# Nanobody variants against a bacterial excinuclease ABC C subunit domain protein

Target, a bacterial excinuclease ABC C subunit domain protein: MTKKGYVYILSNPRKTVLYTGVTGNLGKQVFAHKNKIAEGFTRSYDCNDLVYYEIKDSLEKAQVREKEIQSECRLGKEALIKRFNPEWKDLSDELLAIKKR

Starting nanobody, numbered sequentially along the chain: QVQLVESGGGLVQAGGSLRLSCAASGRTSEVFYYGWYRQAPGKQRELVAAITTAGRPQYGDFVKGRFTISRGNAKNTVYLQMNSLSVEDTAVYYCAAGRADDPDDDDDDDDDNTYWGQGTQVTVSS

Here is the predicted structure of the unmutated complex.
């Protein structure tokens, strides 16, 4: 059975930096970013707010989608976010609240 | 445990419309998203549409604006409005409910994060 994949966009609090990533486990990845466990770009630029995600049929399809999104200019990425999350809310609370018990 | 029961499938002419319904029961408070998937004979199951419990919809690329996913007022019912149907849309359509991945547990080994209904047949005739 093919495992689902997720493509996502993180932002810093001032919304000046965007990071696009892919994962097979969105909850785990979001948790790692919020708790600053993940090393690298997102920690260095304080990109911990989940502002966009897509559910894909497989990790492979999520990787293809990630490359498409990464190829967009800043305005293109903002258009995706605006259509999905017009208030630019940090969506990580929606994910983490589901896992209450 | 979430139980999902689909209805609304059937035979429809090309160009026509059909509305699928999915009733969810059980521990629905654990659900992160509801979705519709489809599988034609000999093909892999593919995502048609998903909607999170916050109401954020997503669609597969082949939908091209023809289908709309929504949740009912009671939030335990999910709908898929399908318009402009073609023979390529013929498939068994499955309702699905996904739990959020568990960041604290054996998270990479559990494909059981998704509950599935038994499916409803949609057949589009020319």

All structures and effects on binding described here were predicted by computation, and none was measured.

## T52I+D104N+D111G

The first design changed three residues of the starting nanobody. Thr52 in CDR2 rested against the target's Tyr53. In CDR3, Asp104 only grazed target Phe31 and Lys99, and Asp111 had no lasting contact.

The combination was predicted to bind worse, so the starting sequence remained the baseline. The mutant could not be placed reliably on the target, leaving no contacts to explain the result. The larger isoleucine may have fitted poorly beside Tyr53, but none of the mutations was tested alone.

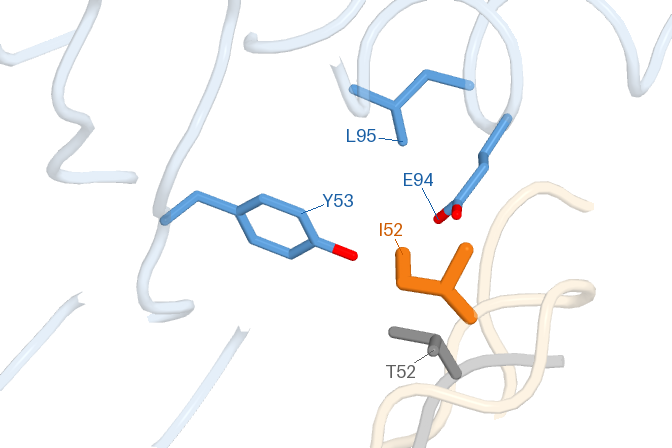
T52I near target Tyr53, Glu94 and Leu95, with the old side chain in gray, the new one in orange and target residues in blue. Dashes in these pictures mark polar contacts in a single prediction; the text follows the consensus of the predictions, so the two can differ.

## D107L

Asp107 in CDR3, which had no consistent partner on the target, became leucine. The mutation was predicted to be neutral and was not kept. Leucine found no partner either, so its hydrophobic side chain probably added nothing to the interface. New contacts from binder Ala100 and Asp101 to target Lys99 brought no evident benefit.

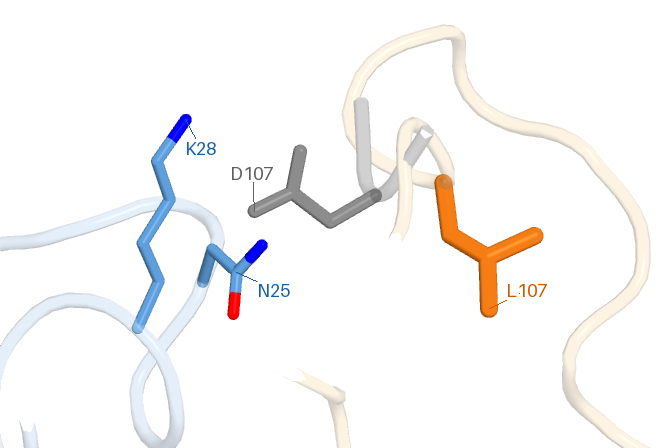
D107L with target Asn25 and Lys28.

## D101F

Phenylalanine replaced Asp101, a CDR3 residue lying against target Asn25. This design was predicted to bind better and became the baseline.

The nanobody shifted on the target. Phe101 settled against target Gly27, Lys28, Phe31 and Leu96, and its backbone hydrogen-bonded to the backbones of Leu95 and Ala97. Binder Ala100 gained contact with target Leu96 and Ala97, while both it and binder Phe32 left target Ile98. Burying a carboxylate is costly, so an uncharged residue may have let the loop approach closely enough to pair backbones. This design alone could not separate that effect from the packing of the ring.

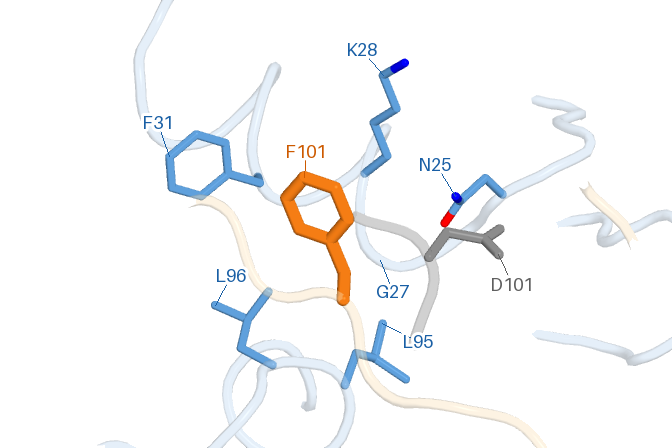
D101F with target Asn25, Gly27, Lys28, Phe31, Leu95 and Leu96, the old binder superimposed on the new pose.

## D104P

Asp104 in CDR3 leaned on target Lys99 and was changed to proline. Predicted binding stayed about the same, and the baseline was retained. Pro104 touched target Ile98 instead, and binder Arg56 gained a hydrogen bond to target Asn85. The contacts gained and lost were perhaps of similar value.

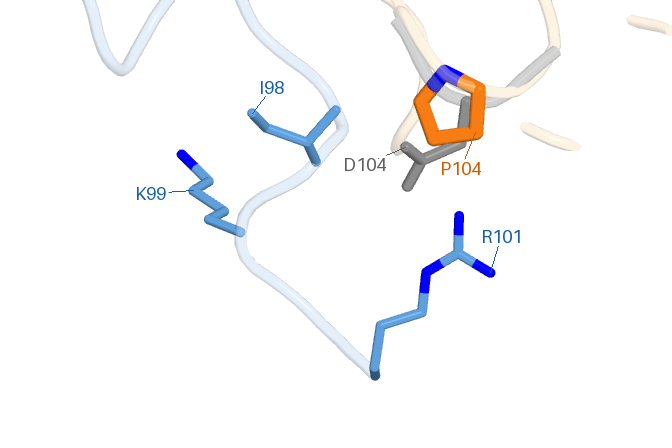
D104P beside target Ile98, Lys99 and Arg101.

## D112R

This mutation reversed the charge of CDR3 residue Asp112, which made no persistent contact with the target. It was predicted to neither stabilize nor destabilize the complex and was dropped. Arg112 also stayed clear of the target, probably too far away for its charge to matter.

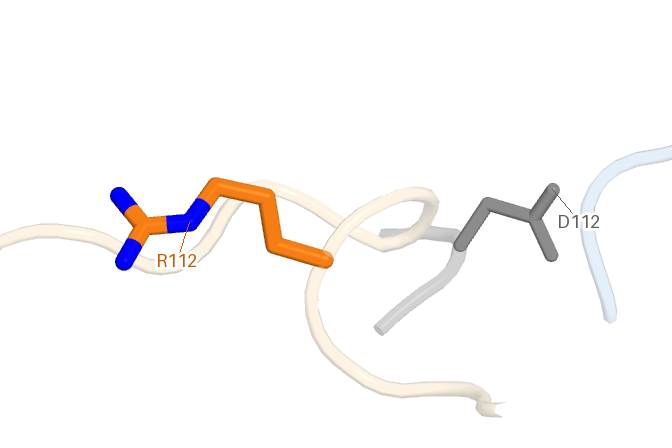
D112R, with the old binder superimposed on the new pose and no target residue near enough to draw.

## A100R

Ala100 in CDR3, whose small side chain sat against target Leu96 and Ala97, became arginine. The mutation was predicted to stabilize the complex and joined D101F in the baseline.

Arg100 lay along target Leu95 and Leu96 and hydrogen-bonded to the backbone of Asp93, Glu94 and Leu96, while binder Ala54 lost contact with Glu94. A long, positively charged side chain plausibly suited this site: its methylene groups could cover the leucines while its tip approached the acidic end of a target helix.

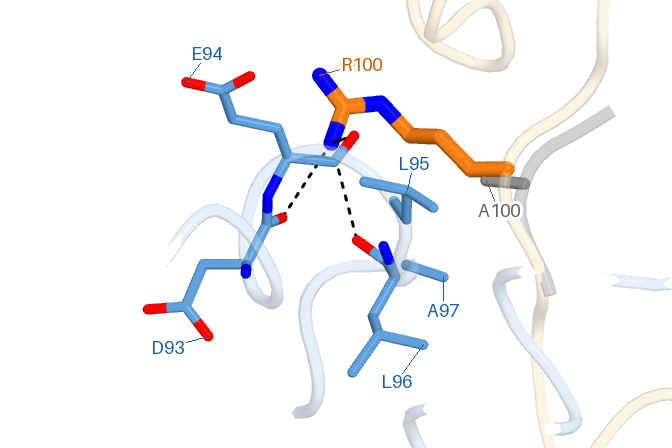
A100R alongside target Asp93, Glu94, Leu95, Leu96 and Ala97.

## D110N

Asp110 in CDR3 brushed target Asn25 and was replaced by its amide counterpart, asparagine. The design was predicted to bind about as well as the baseline and was set aside. Asn110 kept the same faint contact, suggesting that the charge mattered little in this background.

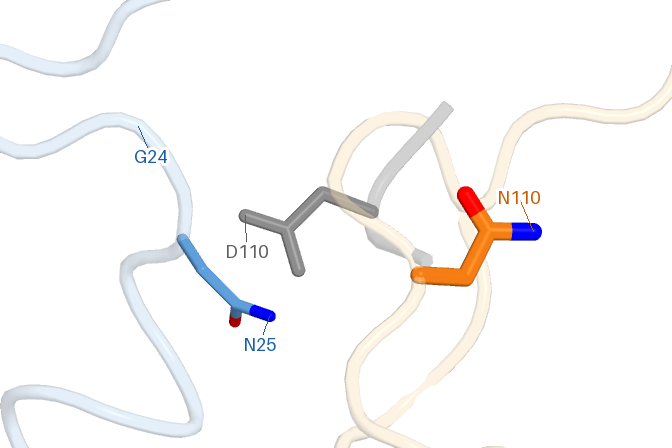
D110N near target Gly24 and Asn25.

## F101Y

Tyrosine added a hydroxyl to CDR3 residue Phe101, which contacted target Gly27, Lys28, Phe31 and Leu96 and paired its backbone with Leu95 and Ala97. The predicted effect was neutral, so phenylalanine stayed. Tyr101 preserved all these interactions, and the site apparently had room for the hydroxyl but no use for it.

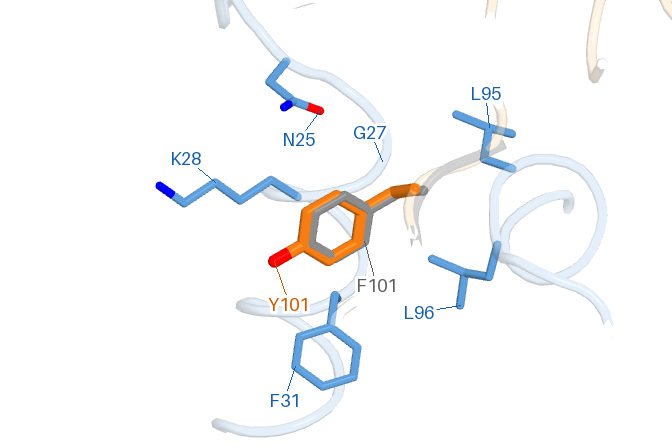
F101Y among target Gly27, Lys28, Phe31, Leu95 and Leu96.

## T114V

Thr114, near the end of CDR3, hydrogen-bonded to target Lys4 and was exchanged for the similarly shaped but nonpolar valine. This was predicted to leave binding essentially unchanged and was not adopted. Val114 lost steady contact with the target, while binder Arg56 gained a hydrogen bond to the backbone of target Phe84. Either the threonine's bond was worth little or the new one offset its loss.

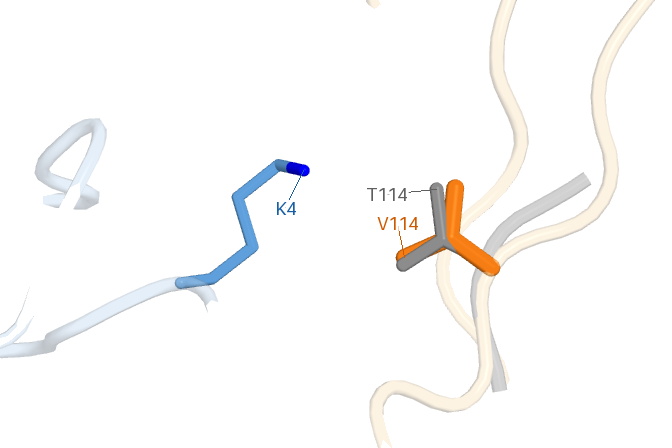
T114V next to target Lys4.

## G98Q

Glutamine was introduced at Gly98, at the start of CDR3, where there had been no stable target contact. The mutation was predicted to be beneficial and was carried forward with D101F and A100R.

Gln98 formed a hydrogen bond to target Lys4, which lost its contact with binder Tyr37. In CDR1, Phe32 gained packing against target Tyr53, and binder Tyr33 both touched and hydrogen-bonded to target Tyr6. The benefit may have come from the amide reaching a lysine that glycine could not, from a closer seating of CDR1, or from both.

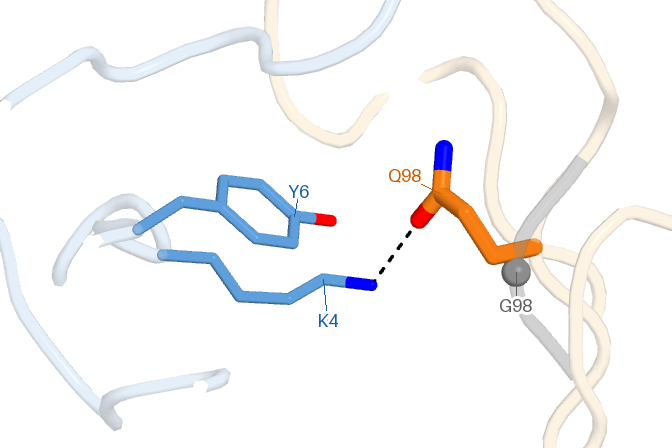
G98Q with target Lys4 and Tyr6.

## D109Q

Asp109 in CDR3, in marginal contact with target Asn25, became glutamine. Binding was predicted to be no better or worse, and the baseline stood. Gln109 merely skimmed target Lys28, apparently trading one weak contact for another.

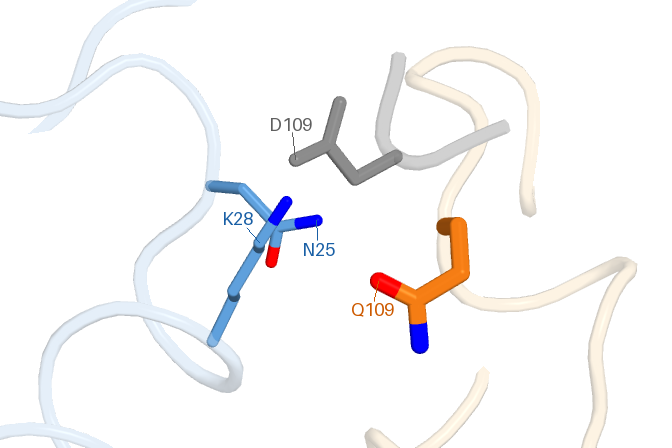
D109Q near target Asn25 and Lys28.

## A54H

In the baseline, Ala54 of CDR2 was again touching target Glu94. Histidine at this position was predicted to be neutral and was not retained. His54 met the same glutamate without forming a salt bridge, so its extra bulk seemed to add little. Elsewhere, a close approach between the like charges of binder Glu46 and target Asp57 disappeared, with no evident gain.

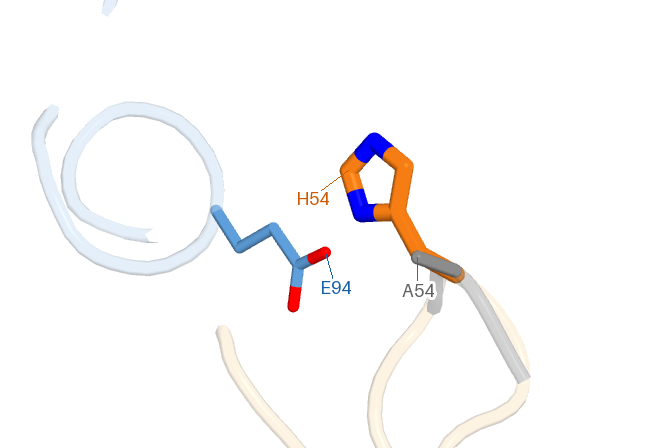
A54H beside target Glu94.

## F32W+P57I+D112A

This design carried a mutation in each CDR. Phe32 in CDR1 nestled against target Leu26, Tyr53 and Leu95, Pro57 in CDR2 just reached target Phe84, and Asp112 in CDR3 had no regular contact. Together the mutations were predicted to stabilize the complex, and all three entered the baseline.

Trp32 kept the phenylalanine's partners, extended to target Tyr6 and hydrogen-bonded to Tyr53. Ile57 still made only glancing contact with Phe84, and Ala112 remained off the interface. Binder Arg100 lost its hydrogen bonds to the backbone of target Asp93 and Leu96. Tryptophan was the likeliest contributor, since its larger ring could cover more of the hydrophobic patch and offer a hydrogen-bond donor, but no design isolated it.

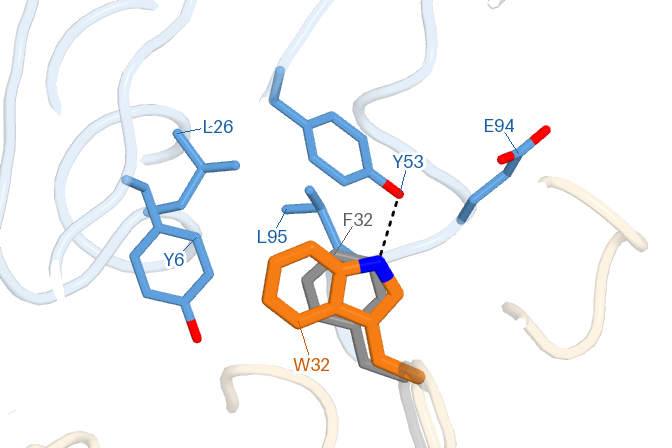
F32W among target Tyr6, Leu26, Tyr53, Glu94 and Leu95.

## D109E

Asp109 in CDR3, now lightly touching target Lys3 and Asn25, was lengthened to glutamate. The complex was predicted to be about as stable as before, so aspartate remained. Glu109 only grazed Asn25. As with glutamine, the position seemed too peripheral for a longer side chain to help.

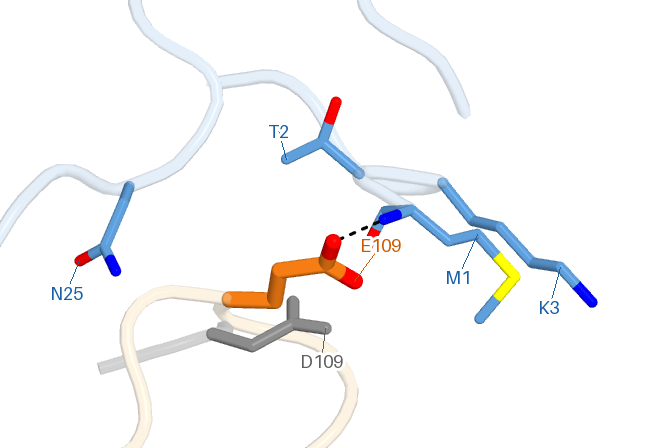
D109E with target Met1, Thr2, Lys3 and Asn25.

## F101T

Threonine took the place of CDR3 residue Phe101, which lay against target Gly27, Lys28, Phe31 and Leu96 and bonded through its backbone to Leu95 and Ala97. The design was predicted to bind about equally well, and the baseline kept phenylalanine.

Thr101 lost Phe31 and Leu96 but retained Gly27, Lys28 and the backbone pairing. Binder Asp105 gained a backbone hydrogen bond to target Lys28, while binder Asp102 left target Ala97 and binder Asp108 lost its bonds to target Asn25 and Lys28. The ring thus appeared dispensable. Phenylalanine, tyrosine and threonine shared the backbone pairing and a lack of charge, which more likely explained the earlier gain over aspartate.

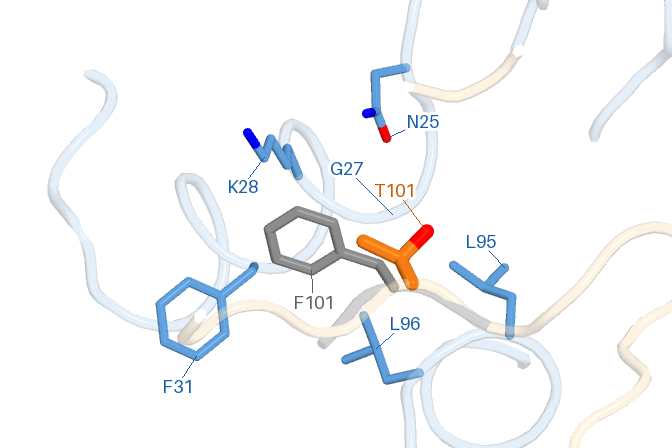
F101T among target Asn25, Gly27, Lys28, Phe31, Leu95 and Leu96.

## R100K

Arg100 in CDR3, by now lying along target Leu95, Leu96 and Ala97 without its earlier hydrogen bonds, became lysine. The swap was predicted to be neutral and was not carried forward. Lys100 covered the same residues, suggesting that length, perhaps with positive charge, mattered more than arginine's particular hydrogen bonds.

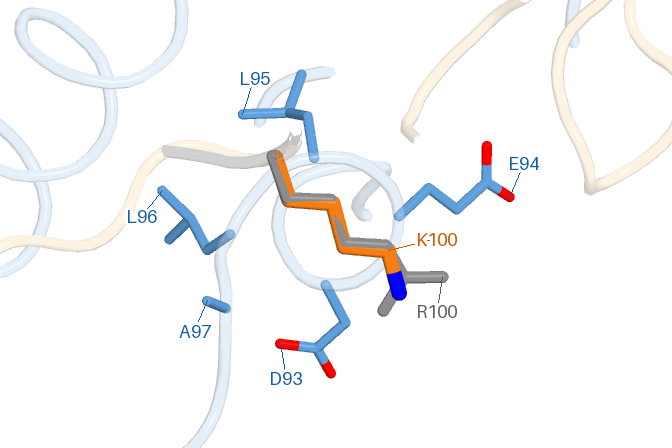
R100K alongside target Asp93, Glu94, Leu95, Leu96 and Ala97.

## P103L

Pro103 in CDR3 sat against target Phe31 and was mutated to leucine. No appreciable change in binding was predicted, and proline was kept. Leu103 met the same ring, so either nonpolar side chain seemed adequate.

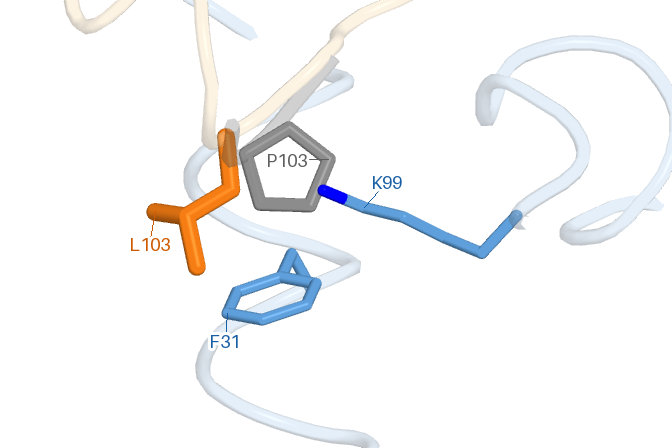
P103L near target Phe31 and Lys99.

## F32W+P57I+G98Q+A100R+D101F+D112A

The last baseline was the best design overall and was predicted to bind far better than the starting nanobody, with a confidently modelled interface.

Its sequence: QVQLVESGGGLVQAGGSLRLSCAASGRTSEVWYYGWYRQAPGKQRELVAAITTAGRIQYGDFVKGRFTISRGNAKNTVYLQMNSLSVEDTAVYYCAAQRRFDPDDDDDDDDANTYWGQGTQVTVSS

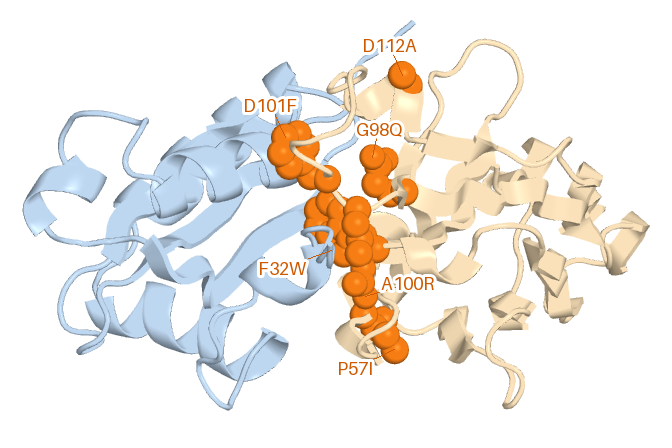
The final complex, with the target in pale blue, the binder in pale orange and side chains that differ from the start as orange spheres.

## What the predictions favored

In the binder's CDR3, the predictions favored glutamine at 98 to reach target Lys4, and a long, basic side chain at 100, arginine or lysine, along target Leu95 to Ala97. At 101 they favored an uncharged residue, aromatic or not, with its backbone paired to that same stretch. Proline or leucine at 103 served against target Phe31.

In CDR1, they favored a large aromatic at 32 against target Tyr6, Leu26, Tyr53 and Leu95, although tryptophan was tested only in combination. Several unmutated binder residues also carried the modelled interface: Tyr33 and Leu47 covered target Ile55, Arg56 formed a salt bridge with target Glu94, and Gln58 bonded to the backbone of target Tyr53 and Ile55.

The predictions argued against aspartate at 101, alanine at 100, glycine at 98 and the combination T52I+D104N+D111G. Single mutations farther along the acidic stretch of CDR3, at 104, 107, 109, 110 or 112, offered no predicted advantage.